# Recognition of the phosphocarrier protein HPr by an antibody Fv

The target was HPr from Eubacterium, a small protein that relays phosphoryl groups in bacterial sugar uptake.

Target sequence: MKSFKHNIKDELGLHARPASVLATEAKKYSSKITVTANDKTVDGASMIGLMTMALKHGQEITINIEGDDEDNAYAGLQALCQESV

Starting Fv: VH: EVQLQESGPSLVKPSQTLSLTCSVTGDPDGNLAVSWIRKFPGNKLEYMGYIFYGGYTLYHPSLKSRISITRDTSKNQYYLQLNSVTTEDTATYYCASAMLDVWGAGTTVTVSS VL: DIVLTQSPATLSVTPGDSVSLSCRASQSIKSNLHWYQQKSHESPRLLIKYASTSVSGIPSRFSGSGSGTDFTLSINSVETEDFGMYFCQQAYDVHLTFGGGTKLEIK

Co-folded model of the target and the binder:
Amino acid sequence: MKSFKHNIKDELGLHARPASVLATEAKKYSSKITVTANDKTVDGASMIGLMTMALKHGQEITINIEGDDEDNAYAGLQALCQESV
Amino acid sequence: EVQLQESGPSLVKPSQTLSLTCSVTGDPDGNLAVSWIRKFPGNKLEYMGYIFYGGYTLYHPSLKSRISITRDTSKNQYYLQLNSVTTEDTATYYCASAMLDVWGAGTTVTVSS
Amino acid sequence: DIVLTQSPATLSVTPGDSVSLSCRASQSIKSNLHWYQQKSHESPRLLIKYASTSVSGIPSRFSGSGSGTDFTLSINSVETEDFGMYFCQQAYDVHLTFGGGTKLEIK
């Protein structure tokens, strides 16, 4: 299992665009990917789940990754979050 | 505790527009993402669409030409409009939180001439 | 759309029996599979989220398992209040879908 924290950079929070970008990246991996914030945990590959969290700019999220390709997913998701989330 | 309650007509004529209201209580932030679901005779459930924080909507493709989901933040109400109804739209209609963990009681709508 | 196929359509049991209900997805949804119970004249009630995560207030006799395409809801020692409809649902895709349901009825 691998895990990292990220602070939402988008001024509007985790709205449709960054949620779609994150979910699309998460779908590339077979690993179970979850996002935790505000005592809620959702499937990181689900744009719908991500959007229901109503996350705001500057808010910290935890990305949890577990599976056979977790090293690849960790690297890819961390880079994506730094670039686009 | 979030609570949802549907209201609207129980009978609508073919070719008319079905309009339903979902009233929400217990959502102090006013940011609840809401979905509309319907259950047909025969126990088949169909997800119709959602509306999220900020007004973003997603609709089931089969309904996209006929459906509109909107909200009034001042009243904490959400609205479903379904245009050009037929008897195939006869169902029990539910509003729910978008992750479907809290559901309204449902309202049965019959489309009949 | 992701198709969820539930089987059997109807399951007749005696209270005290243990049962398993199946849900099969047309493509991998990882663990994004949720189970609901709906009794007559009631709204659906969430039983299990994310394939196997328990929900507060739901009796421990309900459990879920599976990932990818094959999922199971298990009920240990069915009680009389458990009879009704059971649905699986996925939110992996933006177009949510439900299974056709399994009716659990008294034998």

The site combined a largely nonpolar helical patch (Ala16, Met47, Ile48, Gly49, Met51, Thr52) with a more polar stretch (Lys27, Asp43, Ser46) and the loop from Tyr29 to Ser31. The heavy chain lay mainly against the first region and the light chain against the second. Antibody residues carry the prefix H: or L: and are numbered sequentially along each chain; target residues have no prefix. All structures and outcomes here were computed, and none was measured in a laboratory.

## 1. L:N32L

L:N32L was predicted to be advantageous and became the running best. The asparagine had hydrogen-bonded to Asp43, whereas leucine lay across Asp43, Ala45 and Ser46. L:Tyr50 gained a hydrogen bond to the Asp43 backbone, while L:Ala91 lost its backbone bond to Ser46. Broader packing apparently outweighed the polar contacts surrendered.

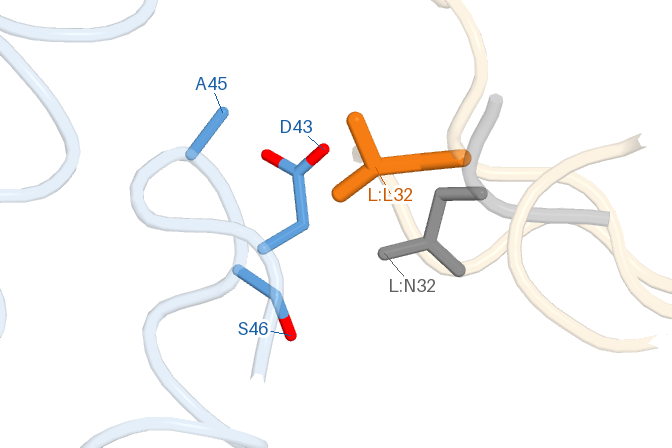
L:N32L beside Asp43, Ala45 and Ser46, with the old side chain gray, the new one orange and target residues blue. Each close-up shows one of several predicted models, with close polar atoms joined by dashes; the description keeps to bonds found in a majority of the models.

## 2. H:L58R/H:A98Q/L:K30F/L:Y92W

The calculation strongly disfavored H:L58R/H:A98Q/L:K30F/L:Y92W, and no reliable binding mode emerged. L:Lys30 had donated hydrogen bonds to the backbone of Ala26, Tyr29 and Ser31, which a phenylalanine side chain cannot do. That loss may have contributed, as may polar groups introduced near Ile48.

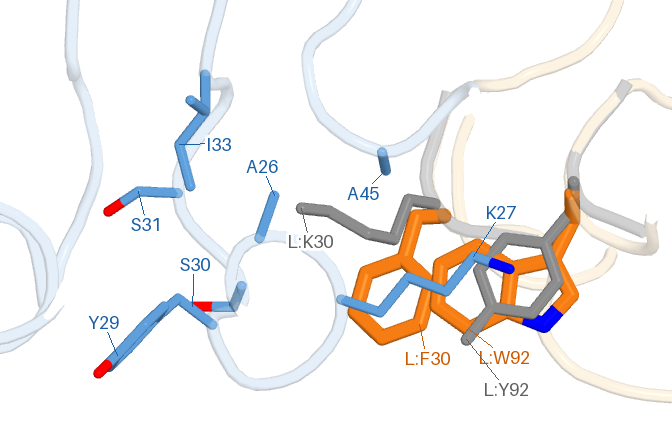
L:K30F and L:Y92W laid onto the earlier pose, near Ala26, Lys27, Tyr29 and Ser31.

## 3. H:F52I/L:Y50I

H:F52I/L:Y50I was predicted to diminish binding sharply. H:Phe52 had covered Ile48 and Met51, but isoleucine retained only Met51. L:Ile50 lost the tyrosine's packing against Val42 and Asp43, along with its hydrogen bond. The branched side chains seemed to lack the reach of the rings.

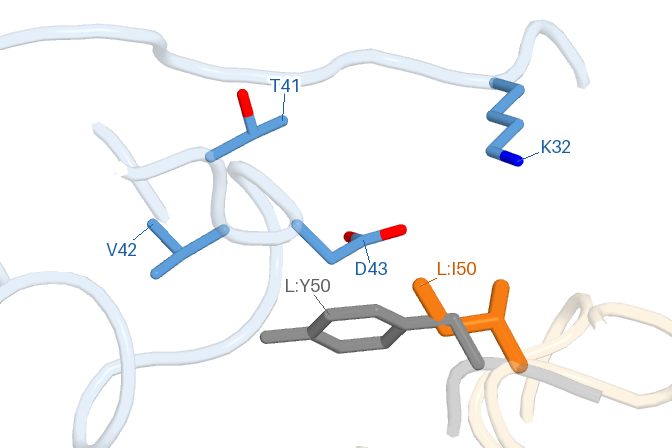
L:Y50I near Lys32, Val42 and Asp43.

## 4. H:Y50N/H:Y56R/L:L32T/L:Y50N

H:Y50N/H:Y56R/L:L32T/L:Y50N was predicted to be severely damaging. The asparagines only grazed Ile48 and Asp43, and H:Arg56 lost contact with Met51. L:Thr32 hydrogen-bonded to Asp43 but no longer covered Ala45 or Ser46. New polar bonds apparently could not replace so much packing.

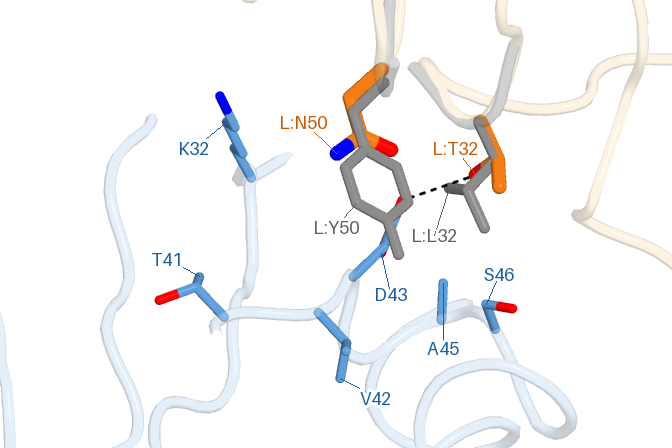
L:L32T and L:Y50N around Val42, Asp43, Ala45 and Ser46.

## 5. L:Y92R

On its own, L:Y92R was heavily disfavored by the calculation. Arginine kept both the backbone hydrogen bond and the packing with Lys27, although L:Leu32 lost contact with Ser46. These small changes hardly explained the size of the penalty; placing a positive charge beside lysine may have added to it.

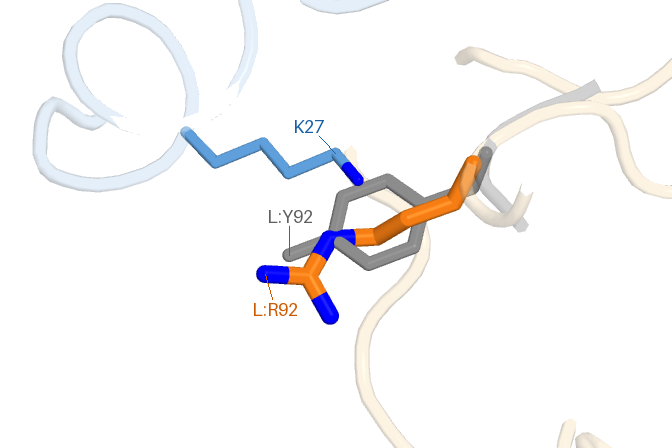
L:Y92R beside Lys27.

## 6. H:Y56S/L:L32S/L:Y50R/L:Y92Q

Binding was predicted to diminish greatly with H:Y56S/L:L32S/L:Y50R/L:Y92Q, which could not be placed confidently on HPr. Three rings and a leucine gave way to polar side chains, plausibly stripping packing from Met51, Asp43 and Lys27 at once.

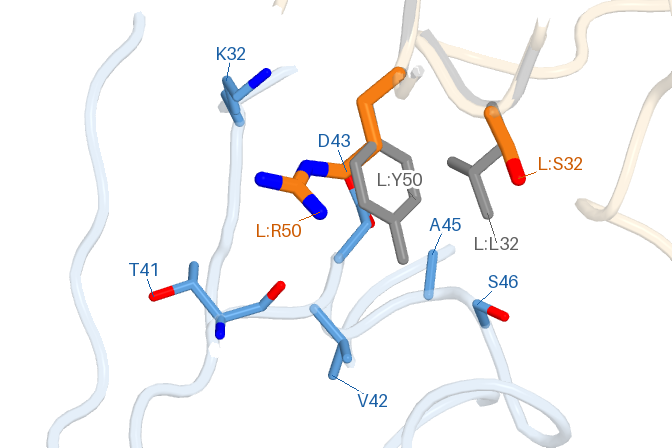
L:Y50R and L:L32S laid onto the earlier pose, near Val42, Asp43, Ala45 and Ser46.

## 7. H:Y56F/L:L32K/L:Y50F/L:Y92Q

H:Y56F/L:L32K/L:Y50F/L:Y92Q was strongly disfavored by the calculation and had no dependable pose. The phenylalanines preserved the rings but removed their hydroxyls, and lysine put a charge where leucine had packed. Although Asp43 offered an opposite charge nearby, the combination showed no benefit.

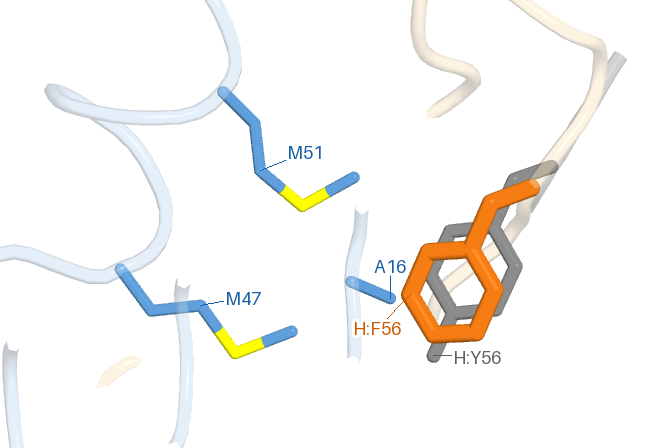
H:Y56F near Ala16, Met47 and Met51.

## 8. H:A98F/L:L32G

H:A98F/L:L32G was predicted to be highly damaging, leaving the orientation uncertain. H:Ala98 had sat at the fringe of Ile48 and Thr52, where a ring might have been too bulky. Glycine meanwhile removed the side chain that had covered Asp43, Ala45 and Ser46.

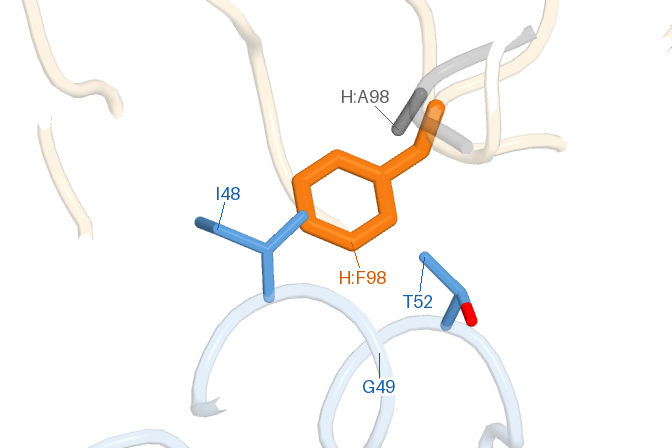
H:A98F laid onto the earlier pose, near Ile48, Gly49 and Thr52.

## 9. H:Y50R/H:F52D

The calculation disfavored H:Y50R/H:F52D by a wide margin and found no convincing complex. Both rings had rested on Ile48, and H:Phe52 also on Met51. Burying charges against these nonpolar residues would probably have cost hydration with little in return.

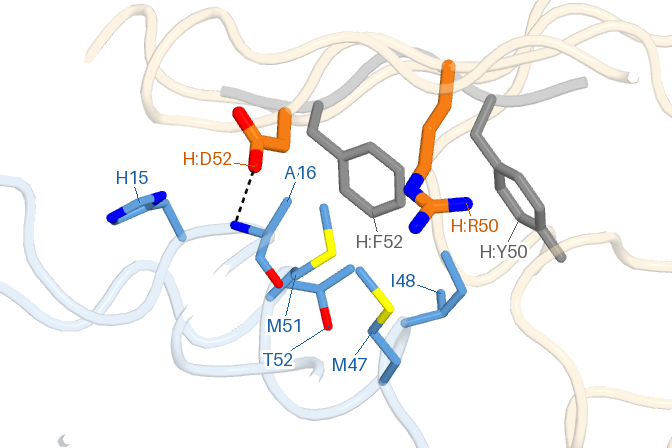
H:F52D and H:Y50R near Met47, Ile48, Met51 and Thr52.

## 10. L:A91E/L:Y92F

L:A91E/L:Y92F was predicted to boost binding, and both edits entered the running best. Alanine had scarcely reached Ser46, whereas glutamate packed against it and formed a hydrogen bond. Phenylalanine preserved the Lys27 contacts, while L:Tyr50 lost its bond to the Asp43 backbone. Glutamate was the likelier source of the gain, though it was not tested alone.

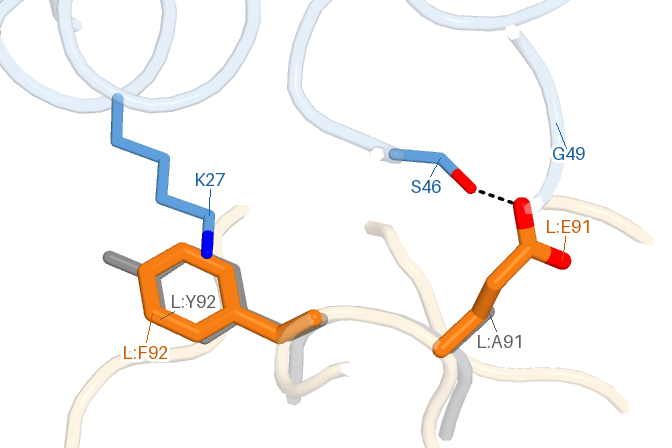
L:Y92F and L:A91E beside Lys27, Ser46 and Gly49.

## 11. H:Y50L/H:Y56E/L:Y50N/L:F92E

H:Y50L/H:Y56E/L:Y50N/L:F92E was predicted to be very damaging. L:Glu92 formed a salt bridge with Lys27, and L:Leu96 reached Ile48. However, H:Leu50 only brushed Ile48, H:Glu56 lost Met51, and L:Asn50 made no lasting contact. The gains seemingly fell short of what the rings had supplied.

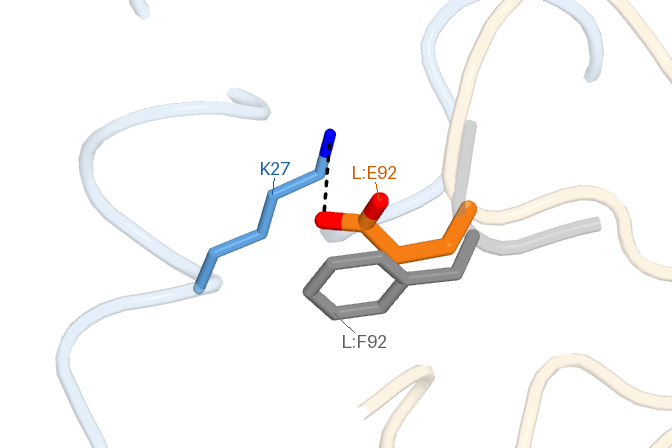
L:F92E beside Lys27.

## 12. H:Y50V/H:M99L/L:F92Y/L:V94I

The calculation favored H:Y50V/H:M99L/L:F92Y/L:V94I, which became the running best. H:Val50 gave up the tyrosine's contact with Ile48, but L:Leu96 now packed there. H:Leu99 maintained contact with Ile48, Gly49 and Thr52, L:Ile94 with Met47 and Ile48, and the restored L:Tyr92 with Lys27. A better aliphatic fit around Ile48 was plausible, but no single edit could be credited.

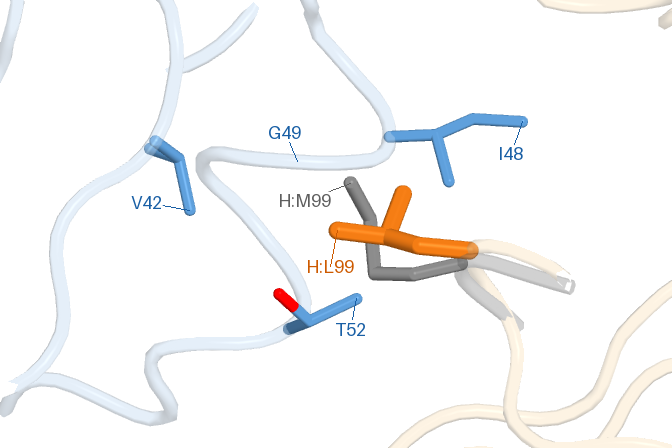
H:M99L near Val42, Ile48, Gly49 and Thr52.

## 13. L:Y92E

L:Y92E was predicted to diminish binding. Glutamate kept the existing Lys27 contacts and added a salt bridge, yet L:Leu32 lost Ser46, as it had with L:Y92R. Since either charge was unfavorable here, the ring itself probably mattered, perhaps by supporting neighboring packing.

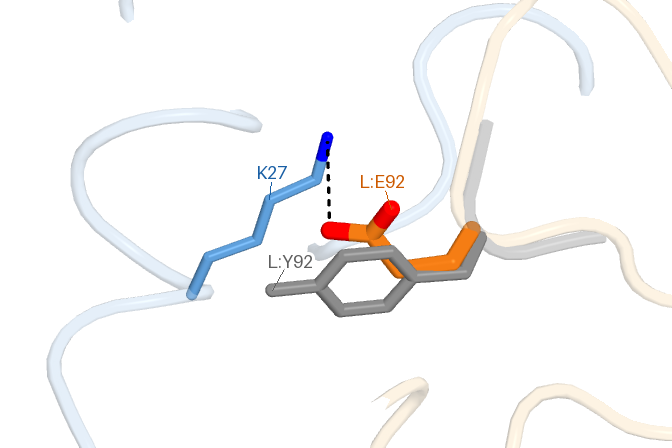
L:Y92E beside Lys27.

## 14. H:Y53D/H:L99I

H:Y53D/H:L99I was predicted to be tolerated, with about the same outcome as the running best, and was not carried forward. Aspartate weakened the contact with Ala54, and H:Ile99 kept only Thr52. L:Ile94 and L:Leu96 also lost Ile48. L:Tyr50 regained its bond to the Asp43 backbone, which may have compensated, but the contacts did not fully explain the neutral result.

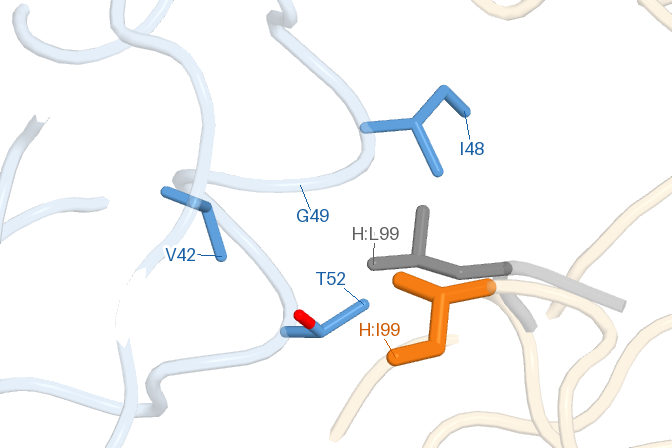
H:L99I near Val42, Ile48, Gly49 and Thr52.

## 15. H:Y56E/L:Y50F/L:E91S/L:Y92R

A steep drop in binding was predicted for H:Y56E/L:Y50F/L:E91S/L:Y92R. H:Glu56 kept its packing and added a hydrogen bond to the Ala16 backbone, and L:Phe50 still met Asp43. L:Ser91, however, lost the bond to Ser46, while L:Arg92 brought a like charge close to Lys27. The latter two edits were the more probable causes.

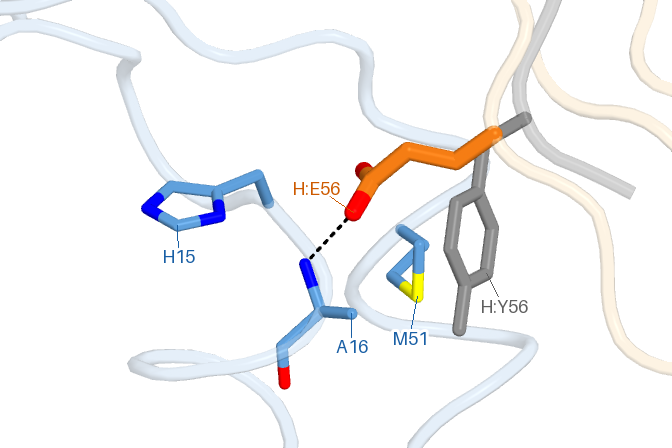
H:Y56E near His15, Ala16 and Met51.

## 16. L:L32Y/L:Y92L

L:L32Y/L:Y92L was predicted to be seriously damaging. L:Leu92 retained the Lys27 contacts, but L:Tyr32 packed only against Ala45 and the antibody shifted. L:Lys30 lost its bonds to Ala26 and Tyr29, and H:Leu99 left Thr52. Tyrosine may have been too large for the space leucine had filled.

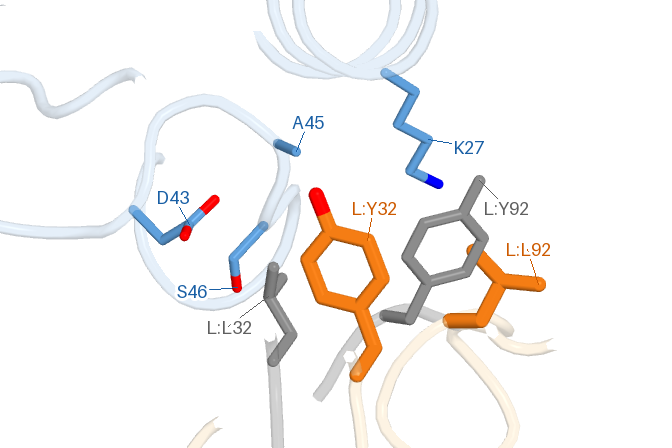
L:L32Y and L:Y92L near Lys27, Asp43, Ala45 and Ser46.

## 17. L:K30V

The calculation disfavored L:K30V. Lysine had hydrogen-bonded to the backbone of Ala26, Tyr29 and Ser31, whereas valine made no persistent contact; L:Ile94 also lost Ile48. Carbonyls exposed at the end of a helix suit an ammonium group, which probably explained the preference for lysine.

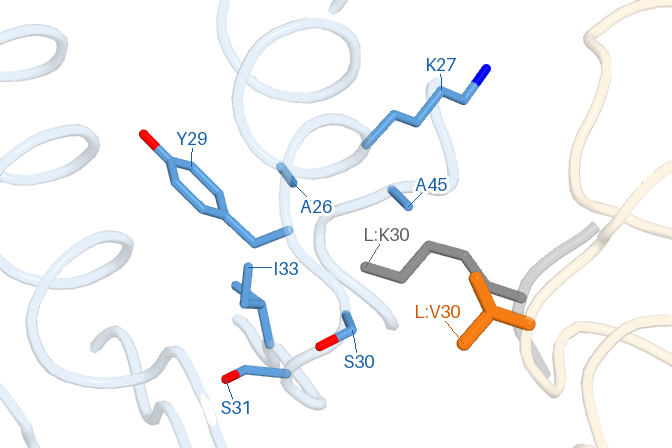
L:K30V near Ala26, Tyr29, Ser30 and Ser31.

## 18. L:L32P

L:L32P was predicted to diminish binding drastically. Proline merely skimmed Asp43 and missed Ala45 and Ser46, and L:Ile94 lost Ile48. Its short ring probably could not fill the space left by leucine and may also have strained the loop.

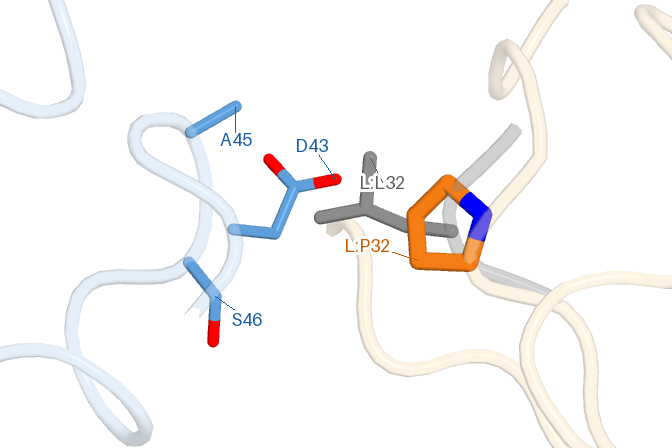
L:L32P near Asp43, Ala45 and Ser46.

## What the target wants from a binder

Mutant 12 was the best design overall, with a confidently modelled interface and a large predicted advantage over the start. It carried H:Y50V/H:M99L/L:N32L/L:A91E/L:V94I.

Final Fv: VH: EVQLQESGPSLVKPSQTLSLTCSVTGDPDGNLAVSWIRKFPGNKLEYMGVIFYGGYTLYHPSLKSRISITRDTSKNQYYLQLNSVTTEDTATYYCASALLDVWGAGTTVTVSS VL: DIVLTQSPATLSVTPGDSVSLSCRASQSIKSLLHWYQQKSHESPRLLIKYASTSVSGIPSRFSGSGSGTDFTLSINSVETEDFGMYFCQQEYDIHLTFGGGTKLEIK

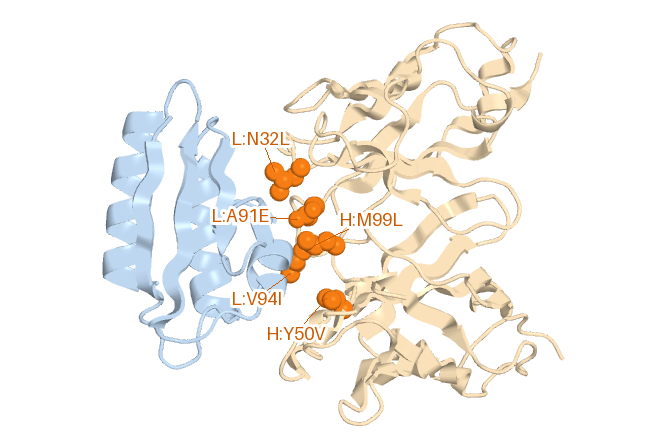
The whole final complex, with HPr pale blue, the Fv pale orange and side chains that differ from the start as orange spheres.

The predictions favored nonpolar cover for the helical patch. H:Leu99, L:Ile94 and L:Leu96 surrounded Ile48, while the rings of H:Phe52 and H:Tyr56 lay against Met51. This evidence came from combined edits, and not every contact was essential: H:Tyr50 could give way to valine, and H:Y53D/H:L99I was tolerated.

On the polar side, the calculation favored leucine at L:32, spanning Asp43, Ala45 and Ser46, and lysine at L:30, bonding to the backbone of Ala26, Tyr29 and Ser31. The best designs also had glutamate at L:91 to reach Ser46, tyrosine at L:50 against Asp43, and tyrosine or phenylalanine at L:92 against Lys27.

The predictions argued against either charge at L:92, proline at L:32 and valine at L:30, each tested alone. With less certainty, they also disfavored very small or bulky residues at L:32 and the replacement of several packing rings by polar side chains, even when a new hydrogen bond or salt bridge resulted.